Designing a minibinder against an archaeal NifU-like protein

The target was the NIF system FeS cluster assembly NifU N-terminal domain-containing protein from unclassified Candidatus Altiarchaeales.

Target sequence: MRDMDKLDKFARDLQEAILKDEKKKYSEKVVQLWLNPENVRRMTDPDGAALMKGVCGDTVEIYLSIRNNKIYDASFFTDGCGPTVACGSLVTELVKGKSIEDALKLSPASIIDALDGLPEENIHCAILAINTLHKAIADYLLKNF

Starting binder sequence: SKALKAAVREFLLDNGLSQKEVTRLVASPRTLRYLEELYIAIKNGEDVDAATERQREKLKAEQ

In silico complex, binder last:
Amino acid sequence: MRDMDKLDKFARDLQEAILKDEKKKYSEKVVQLWLNPENVRRMTDPDGAALMKGVCGDTVEIYLSIRNNKIYDASFFTDGCGPTVACGSLVTELVKGKSIEDALKLSPASIIDALDGLPEENIHCAILAINTLHKAIADYLLKNF
Amino acid sequence: SKALKAAVREFLLDNGLSQKEVTRLVASPRTLRYLEELYIAIKNGEDVDAATERQREKLKAEQ
Repeated sequence: MRDMDKLDKFARDLQEAILKDEKKKYSEKVVQLWLNPENVRRMTDPDGAALMKGVCGDTVEIYLSIRNNKIYDASFFTDGCGPTVACGSLVTELVKGKSIEDALKLSPASIIDALDGLPEENIHCAILAINTLHKAIADYLLKNF
Repeated sequence: SKALKAAVREFLLDNGLSQKEVTRLVASPRTLRYLEELYIAIKNGEDVDAATERQREKLKAEQ
């Protein structure tokens, strides 16, 4: 086994062993989106973008590609924990194909409901993700109107 | 620390893990702590296999 294969195997074994306890804190939906996040990337030349820092010190970045008042692509990056990864992944998936007006209807409450709930200490993760989305949309609008 | 977390992230990417894999790993504080210790040991000149085995044994002891 090459050294790189050994590290990859260790990282998988490590997370599998530790995840057993962490799964108990969160809904199945949160765990799925944390372990298999979509849209984790920084976009070059976005039409709208934002970076926000939450009260916990976590940051979320959201990037949008927009044409004809519709979001064609969305991505995020975060230095936060599992719930923040899940929120960023969900928000960027939900806004793809939406008009700006429909994307603005997403709220922290709607995200928390779609995640089948969040522990009280993680509600700020949903707030941060939605505020970052709204700020990314505002960035687009300020540049174009 | 955020700087150490960022360094671990880049280390894992350089060793062939995908952005998706790295993101899910470092988002767990407990998983991150093991990976930080491994990273520090390797940067201080410890053999990769020896450092990895030590972290495996630490994990077994904490289960």

All structures and binding effects described here were computed, and none should be taken as an experimental finding.

The first variant made three swaps in the starting binder: R to Y at position 9, F to W at position 11 and L to I at position 17. If I had to sum up their predicted effect in a word, it would be neutral. Y9 and W11, in the first helix, kept their predecessors' partners, the target's F77 and L7. In the following loop, I17 settled against the target's L7 and D8, where the leucine had only grazed D8 and A11. The starting design remained the parent, meaning the best design so far, on which each new variant was built.

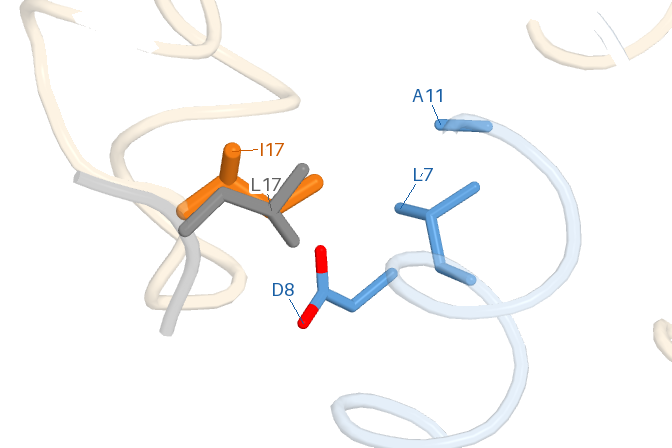
L to I at binder position 17 near target L7, D8 and A11, with the old side chain gray, the new one orange and target residues blue. Throughout, dashed lines are the polar contacts of just the one model drawn; only those that persist from model to model count as bonds in the text.

Changing N to R at position 15, K to L at position 20 and T to Q at position 23 was neutral for predicted binding. R15 still lay against the target's L7. In the second helix, L20 kept target P37 but could not replace the lysine's salt bridge to E38, and Q23 kept target V85 while losing V40. New contacts elsewhere, including a hydrogen bond from binder R24 to target Q15, may have offset those losses. The parent stood.

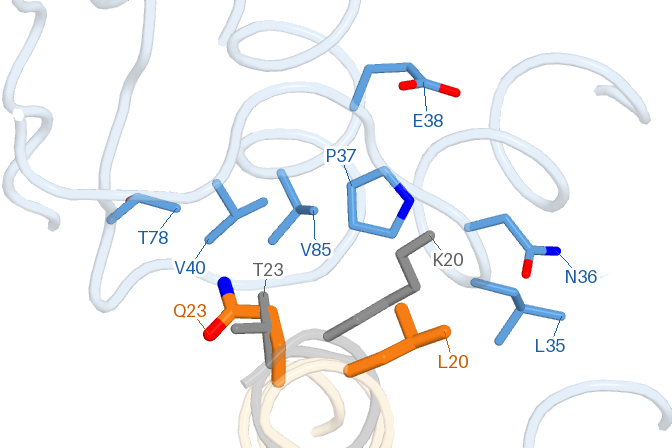
K to L at binder position 20 and T to Q at 23, with target P37, E38, V40 and V85.

With F to K at position 11 in place, predicted binding fell. The phenylalanine had rested on the target's L7, whereas the lysine found no lasting partner. Since tryptophan had been tolerated here, I inferred that the position preferred a hydrophobic side chain to a charged one. The swap was dropped.

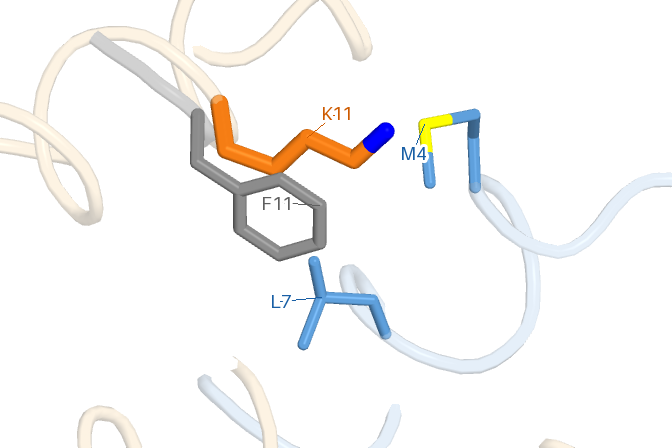
F to K at binder position 11, beside target M4 and L7.

Once R to A at position 9 was in the sequence, the expected affinity was essentially unchanged. The arginine had lain against F77, in a target strand, and alanine made no steady contact at all. That contact apparently contributed little, a reminder that a residue can touch the target without being needed. The parent kept its arginine.

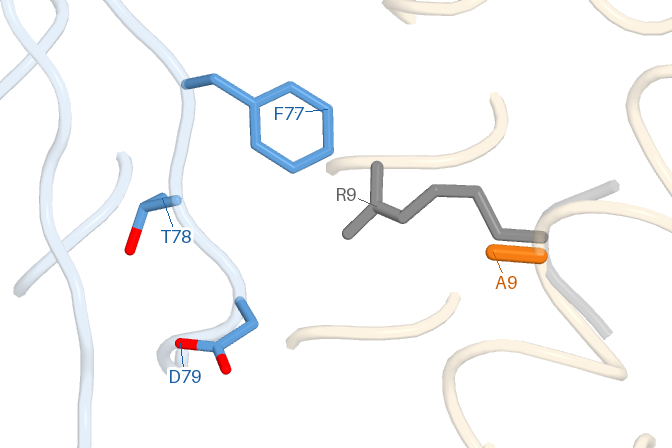
R to A at binder position 9, near target F77, T78 and D79.

Grafting L to I at position 59 onto the parent left its modelled grip about the same. From the binder's fourth helix, the leucine had touched the target's L14 and A17, and the isoleucine touched F10 and L14 instead. A side chain of equal size seemed simply to trade one hydrophobic neighbor for another, and it was not retained.

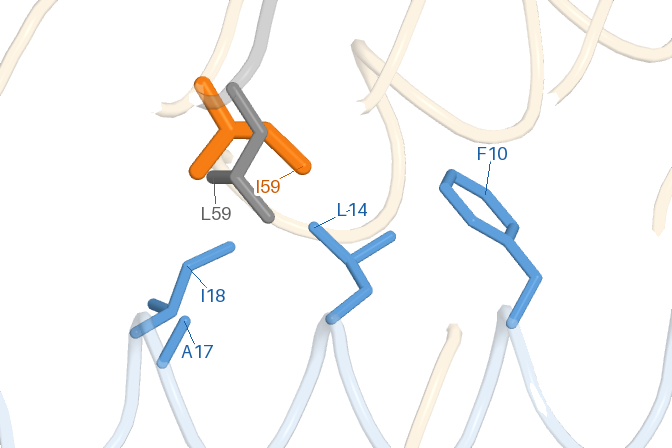
L to I at binder position 59, with target F10, L14, A17 and I18.

Owing to K to L at position 20, S to P at position 28 and R to L at position 30, the predicted complex weakened sharply. No reliable binding arrangement emerged, so only the old contacts could guide an explanation. S28, in the loop between the second and third helices, had touched target W34 and hydrogen-bonded to E22, while R30 had lain on target I18 and formed a salt bridge with D21. Proline and leucine could supply neither polar interaction, and proline also restricts the backbone. Because L20 had been tolerated earlier, I suspected these two swaps, though they could not be separated. All three were discarded.

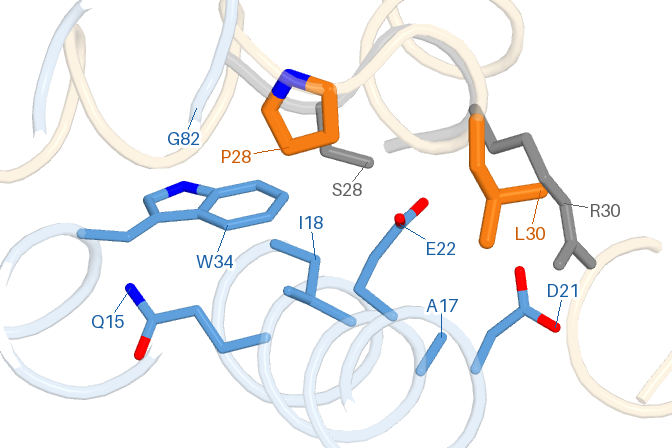
S to P at binder position 28 and R to L at 30, with target I18, D21, E22 and W34.

The next variant combined L to M at position 12, T to F at position 23 and R to T at position 56. In a word, the prediction was neutral. M12 made firmer contact with target L7, and F23 spread beyond the threonine's partners, target V40 and V85, to P37, F76, F77 and T78. Meanwhile, T56 gave up the arginine's salt bridge to target D13 and only brushed F10. Gains and losses may have cancelled, but the broader footprint brought no net benefit and the parent stayed.

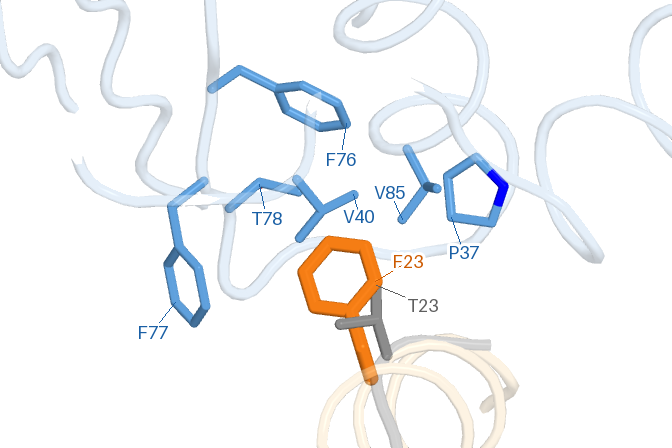
T to F at binder position 23, among target P37, V40, F76, F77, T78 and V85.

The change from L to R at position 38 badly hurt predicted binding. This third-helix leucine had sat against the target's F10, and with arginine the binder could not be placed with confidence. A charge was probably costly in this hydrophobic setting, whether at the interface or in the packing of the binder's own helices. Leucine was kept.

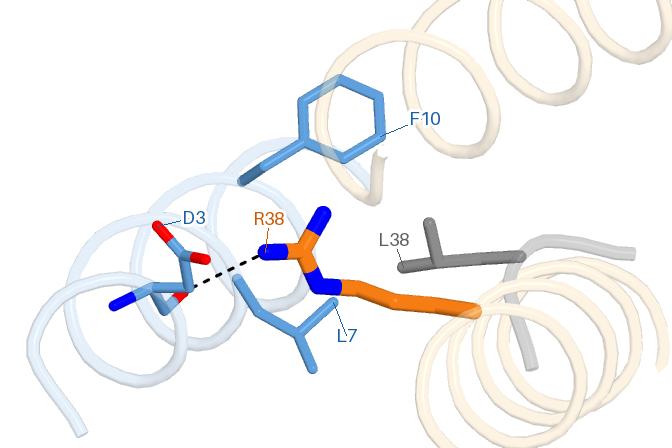
L to R at binder position 38, near target D3, L7 and F10.

With L to K at position 35, modelled binding dropped steeply. L35 lay one helical turn from L38 and contacted the target's L14. The lysine variant also had no dependable docked structure and was set aside. Together, the two results suggested that this face of the third helix needed to stay nonpolar, since burying a charge means stripping away its water.

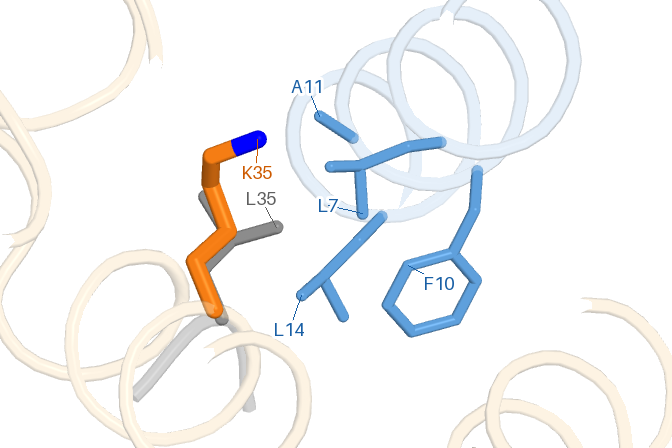
L to K at binder position 35, facing target L7, F10, A11 and L14.

Once N to W at position 15, T to Y at position 23 and L to I at position 59 were introduced, the expected affinity was far lower. The original residues had touched target L7, V40 and V85, and L14 and A17, respectively, but the new complex was too uncertain to read. I59 had been harmless alone, which pointed toward the aromatic swaps. Tryptophan might have crowded the interface, or the tyrosine hydroxyl might have fitted poorly where phenylalanine had been accepted. Neither idea was tested separately, and the parent remained.

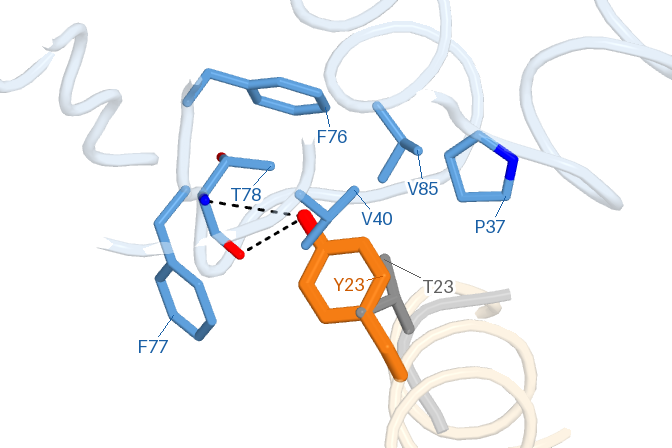
T to Y at binder position 23, with target P37, V40, F77 and V85.

Putting R to H at position 9 into the parent left its predicted hold on the target much as it was. Histidine leaned on target F77 just as arginine had. With tyrosine and alanine also tolerated, this looked like a permissive position, and the swap was not carried forward.

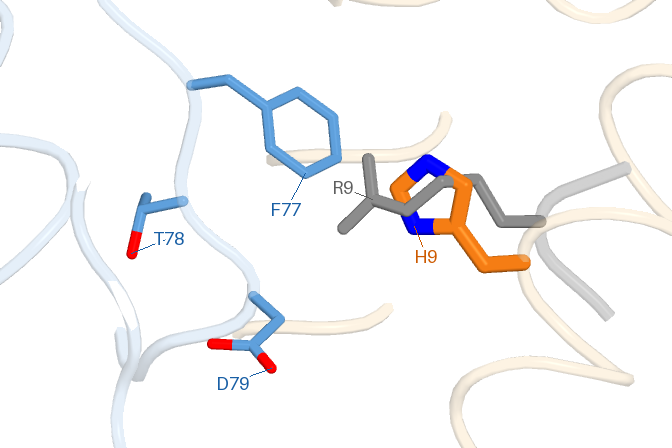
R to H at binder position 9, next to target F77, T78 and D79.

Owing to L to F at position 59, the computed complex strengthened greatly. The phenylalanine kept the leucine's contacts with target L14 and A17 and extended to F10 and D13. Where isoleucine had exchanged one part of this helical surface for another, the larger ring covered both, which probably explained the gain. Binder L12 and L17 also closed onto target L7, and binder K5 gained a hydrogen bond to the backbone of target G80. This variant became the parent.

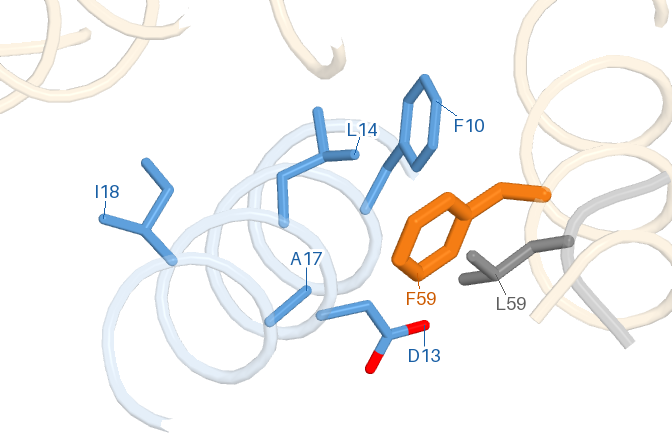
L to F at binder position 59, against target F10, D13, L14, A17 and I18.

My short verdict on S to M at position 28 would be much worse, by prediction. In the new parent, the serine sat against target I18 and W34. Methionine kept both and reached D21, while binder R56 came near the like-charged target K9. The contacts did not clearly explain so large a loss. Given the earlier proline variant, I suspected that the loop needed a small polar residue for its shape. Serine stayed.

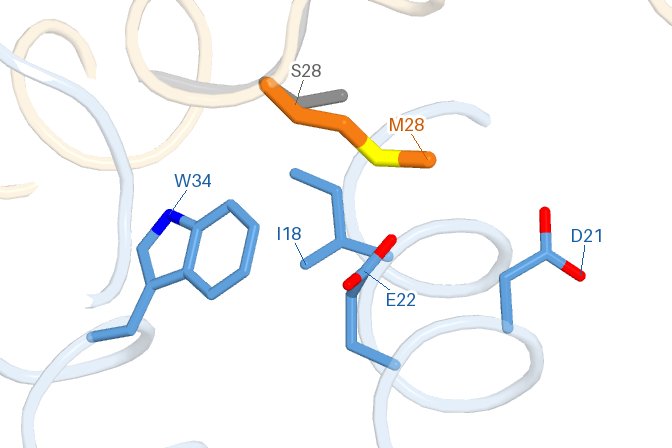
S to M at binder position 28, with target I18, D21, E22 and W34.

The A to H change at position 27 was very damaging to predicted binding. At the end of the second helix, the alanine had nestled against target W34 and C81, with a backbone-to-backbone hydrogen bond to G82. Histidine lay along target T78 through C81 and V85, hydrogen-bonding to the T78 and G80 backbones. However, it lost W34 and the G82 bond, and binder R24 lost its backbone bond to target W34. The bulkier side chain probably prevented a close backbone approach, and the swap was rejected.

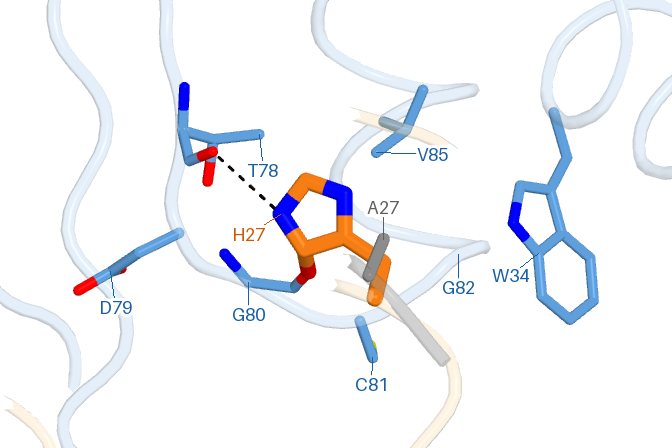
A to H at binder position 27, near target W34, T78 through G82, and V85.

With R to A at position 24, R to K at position 30 and R to S at position 56, predicted binding rose. A24 kept the backbone hydrogen bond to target W34 and the packing against W34 and L35, but gave up the arginine's hydrogen bonds to Q15 and the L35 backbone. K30 preserved the salt bridge to target D21. S56 still touched target F10, losing the D13 salt bridge but also moving clear of the positively charged K9. Elsewhere, binder E53 paired with target K6, and binder L25 regained contact with target Q15. Shedding long, flexible side chains may have eased the fit, though no single swap could be credited. All three joined F59 in the new parent.

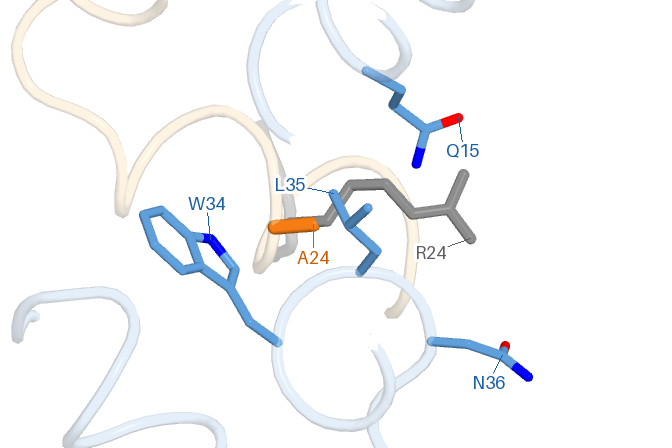
R to A at binder position 24, beside target Q15, W34, L35 and N36.

After A to L at position 27, K to E at position 30 and V to L at position 48, the expected affinity was much lower. Like histidine before it, L27 lost target W34 and the G82 backbone bond, lying instead along D79, G80, C81 and V85. E30 replaced the salt bridge to target D21 with two negative charges side by side. Position 48 had no steady target contact either way. Both crowding and repulsion were plausible causes, and none of the swaps was kept.

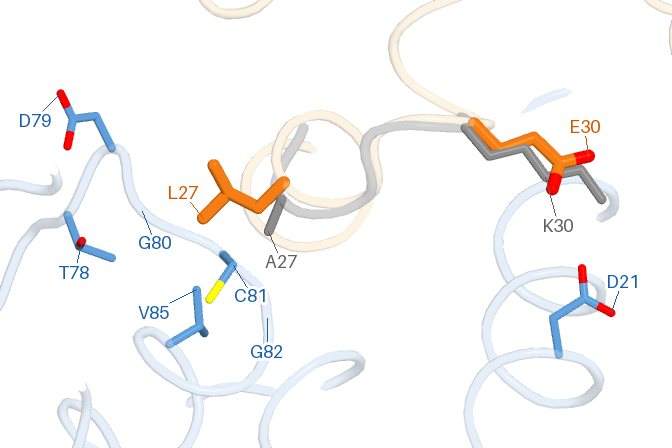
A to L at binder position 27 and K to E at 30, with target D21, D79 through G82, and V85.

Grafting T to L at position 31, Y to W at position 34 and Q to I at position 55 onto the parent loosened its modelled grip. L31 added target A17 to the threonine's contacts with L14 and I18. W34 of the binder only skimmed target F10, much as the tyrosine had, and I55 touched F10 like the glutamine before it. Notably, binder F59 lost target A17, so L31 may have competed for the same space, although the combined swaps left that uncertain. The parent was retained.

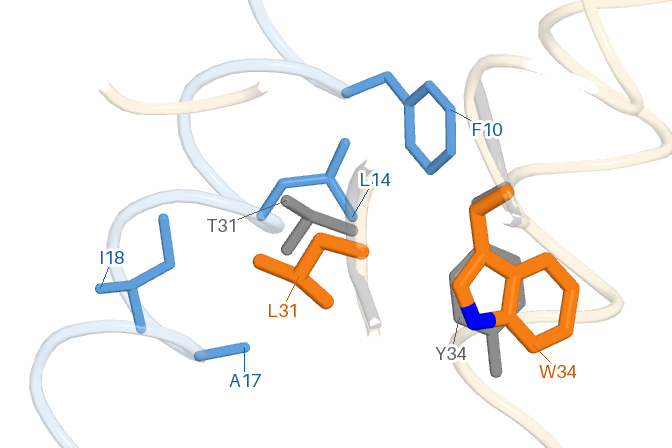
T to L at binder position 31 and Y to W at 34, with target F10, L14, A17 and I18.

Owing to L to R at position 25, the predicted complex became far weaker. This second-helix leucine had fitted against target A11, L14 and Q15. Arginine still touched A11 and Q15 and hydrogen-bonded to the A11 backbone, but it lost L14, and binder L17 came away from target L7. The new bond apparently could not pay for a charge on this hydrophobic surface, so leucine stayed.

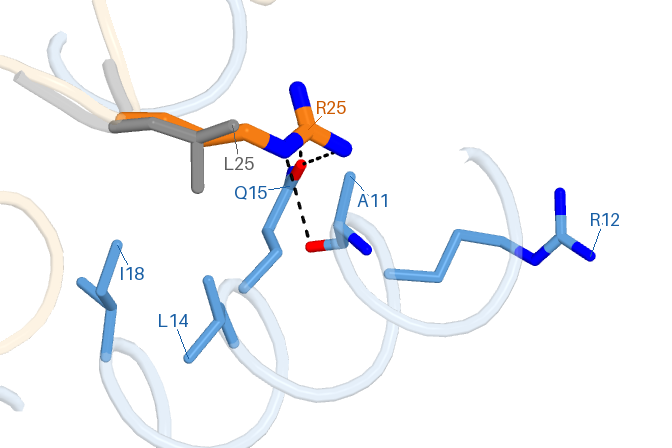
L to R at binder position 25, near target A11, R12, L14, Q15 and I18.

The best design overall carried four swaps: R to A at position 24, R to K at position 30, R to S at position 56 and L to F at position 59. It was predicted to bind far better than the starting design, with a confidently modelled interface.

Final binder sequence: SKALKAAVREFLLDNGLSQKEVTALVASPKTLRYLEELYIAIKNGEDVDAATERQSEKFKAEQ

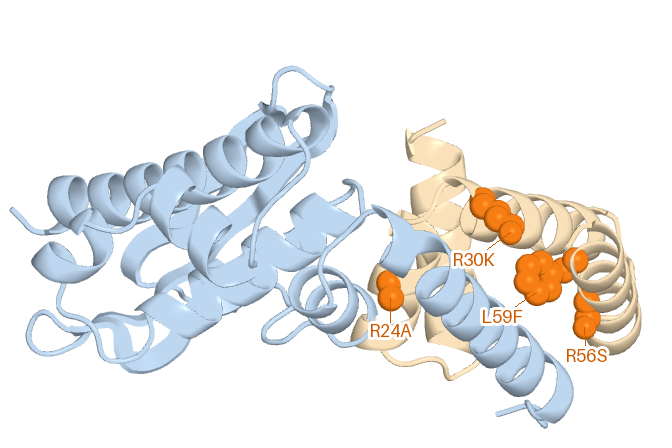
The whole final complex, with the target pale blue, the binder pale orange and the side chains that differ from the start as orange spheres.

Taken together, the predictions favored hydrophobic cover for the target helix bearing L7, F10, A11, L14 and A17. On the binder, that meant leucines at 25, 35 and 38, phenylalanine rather than lysine at 11, and above all phenylalanine at 59. Positive charges at 11, 25, 35 or 38 were each disfavored, and adding hydrophobic character at 31, 34 and 55 together also set the design back.

Near the target's W34 and G82, the predictions favored small side chains and close backbone contact: alanine at binder position 27 and serine at 28, with alanine sufficient at 24. Larger residues at 27 or 28 were best avoided, even when they touched more of the target. Binder position 30 appeared to want a positive charge opposite target D21, although it was never changed alone, while position 9 accepted every side chain tried.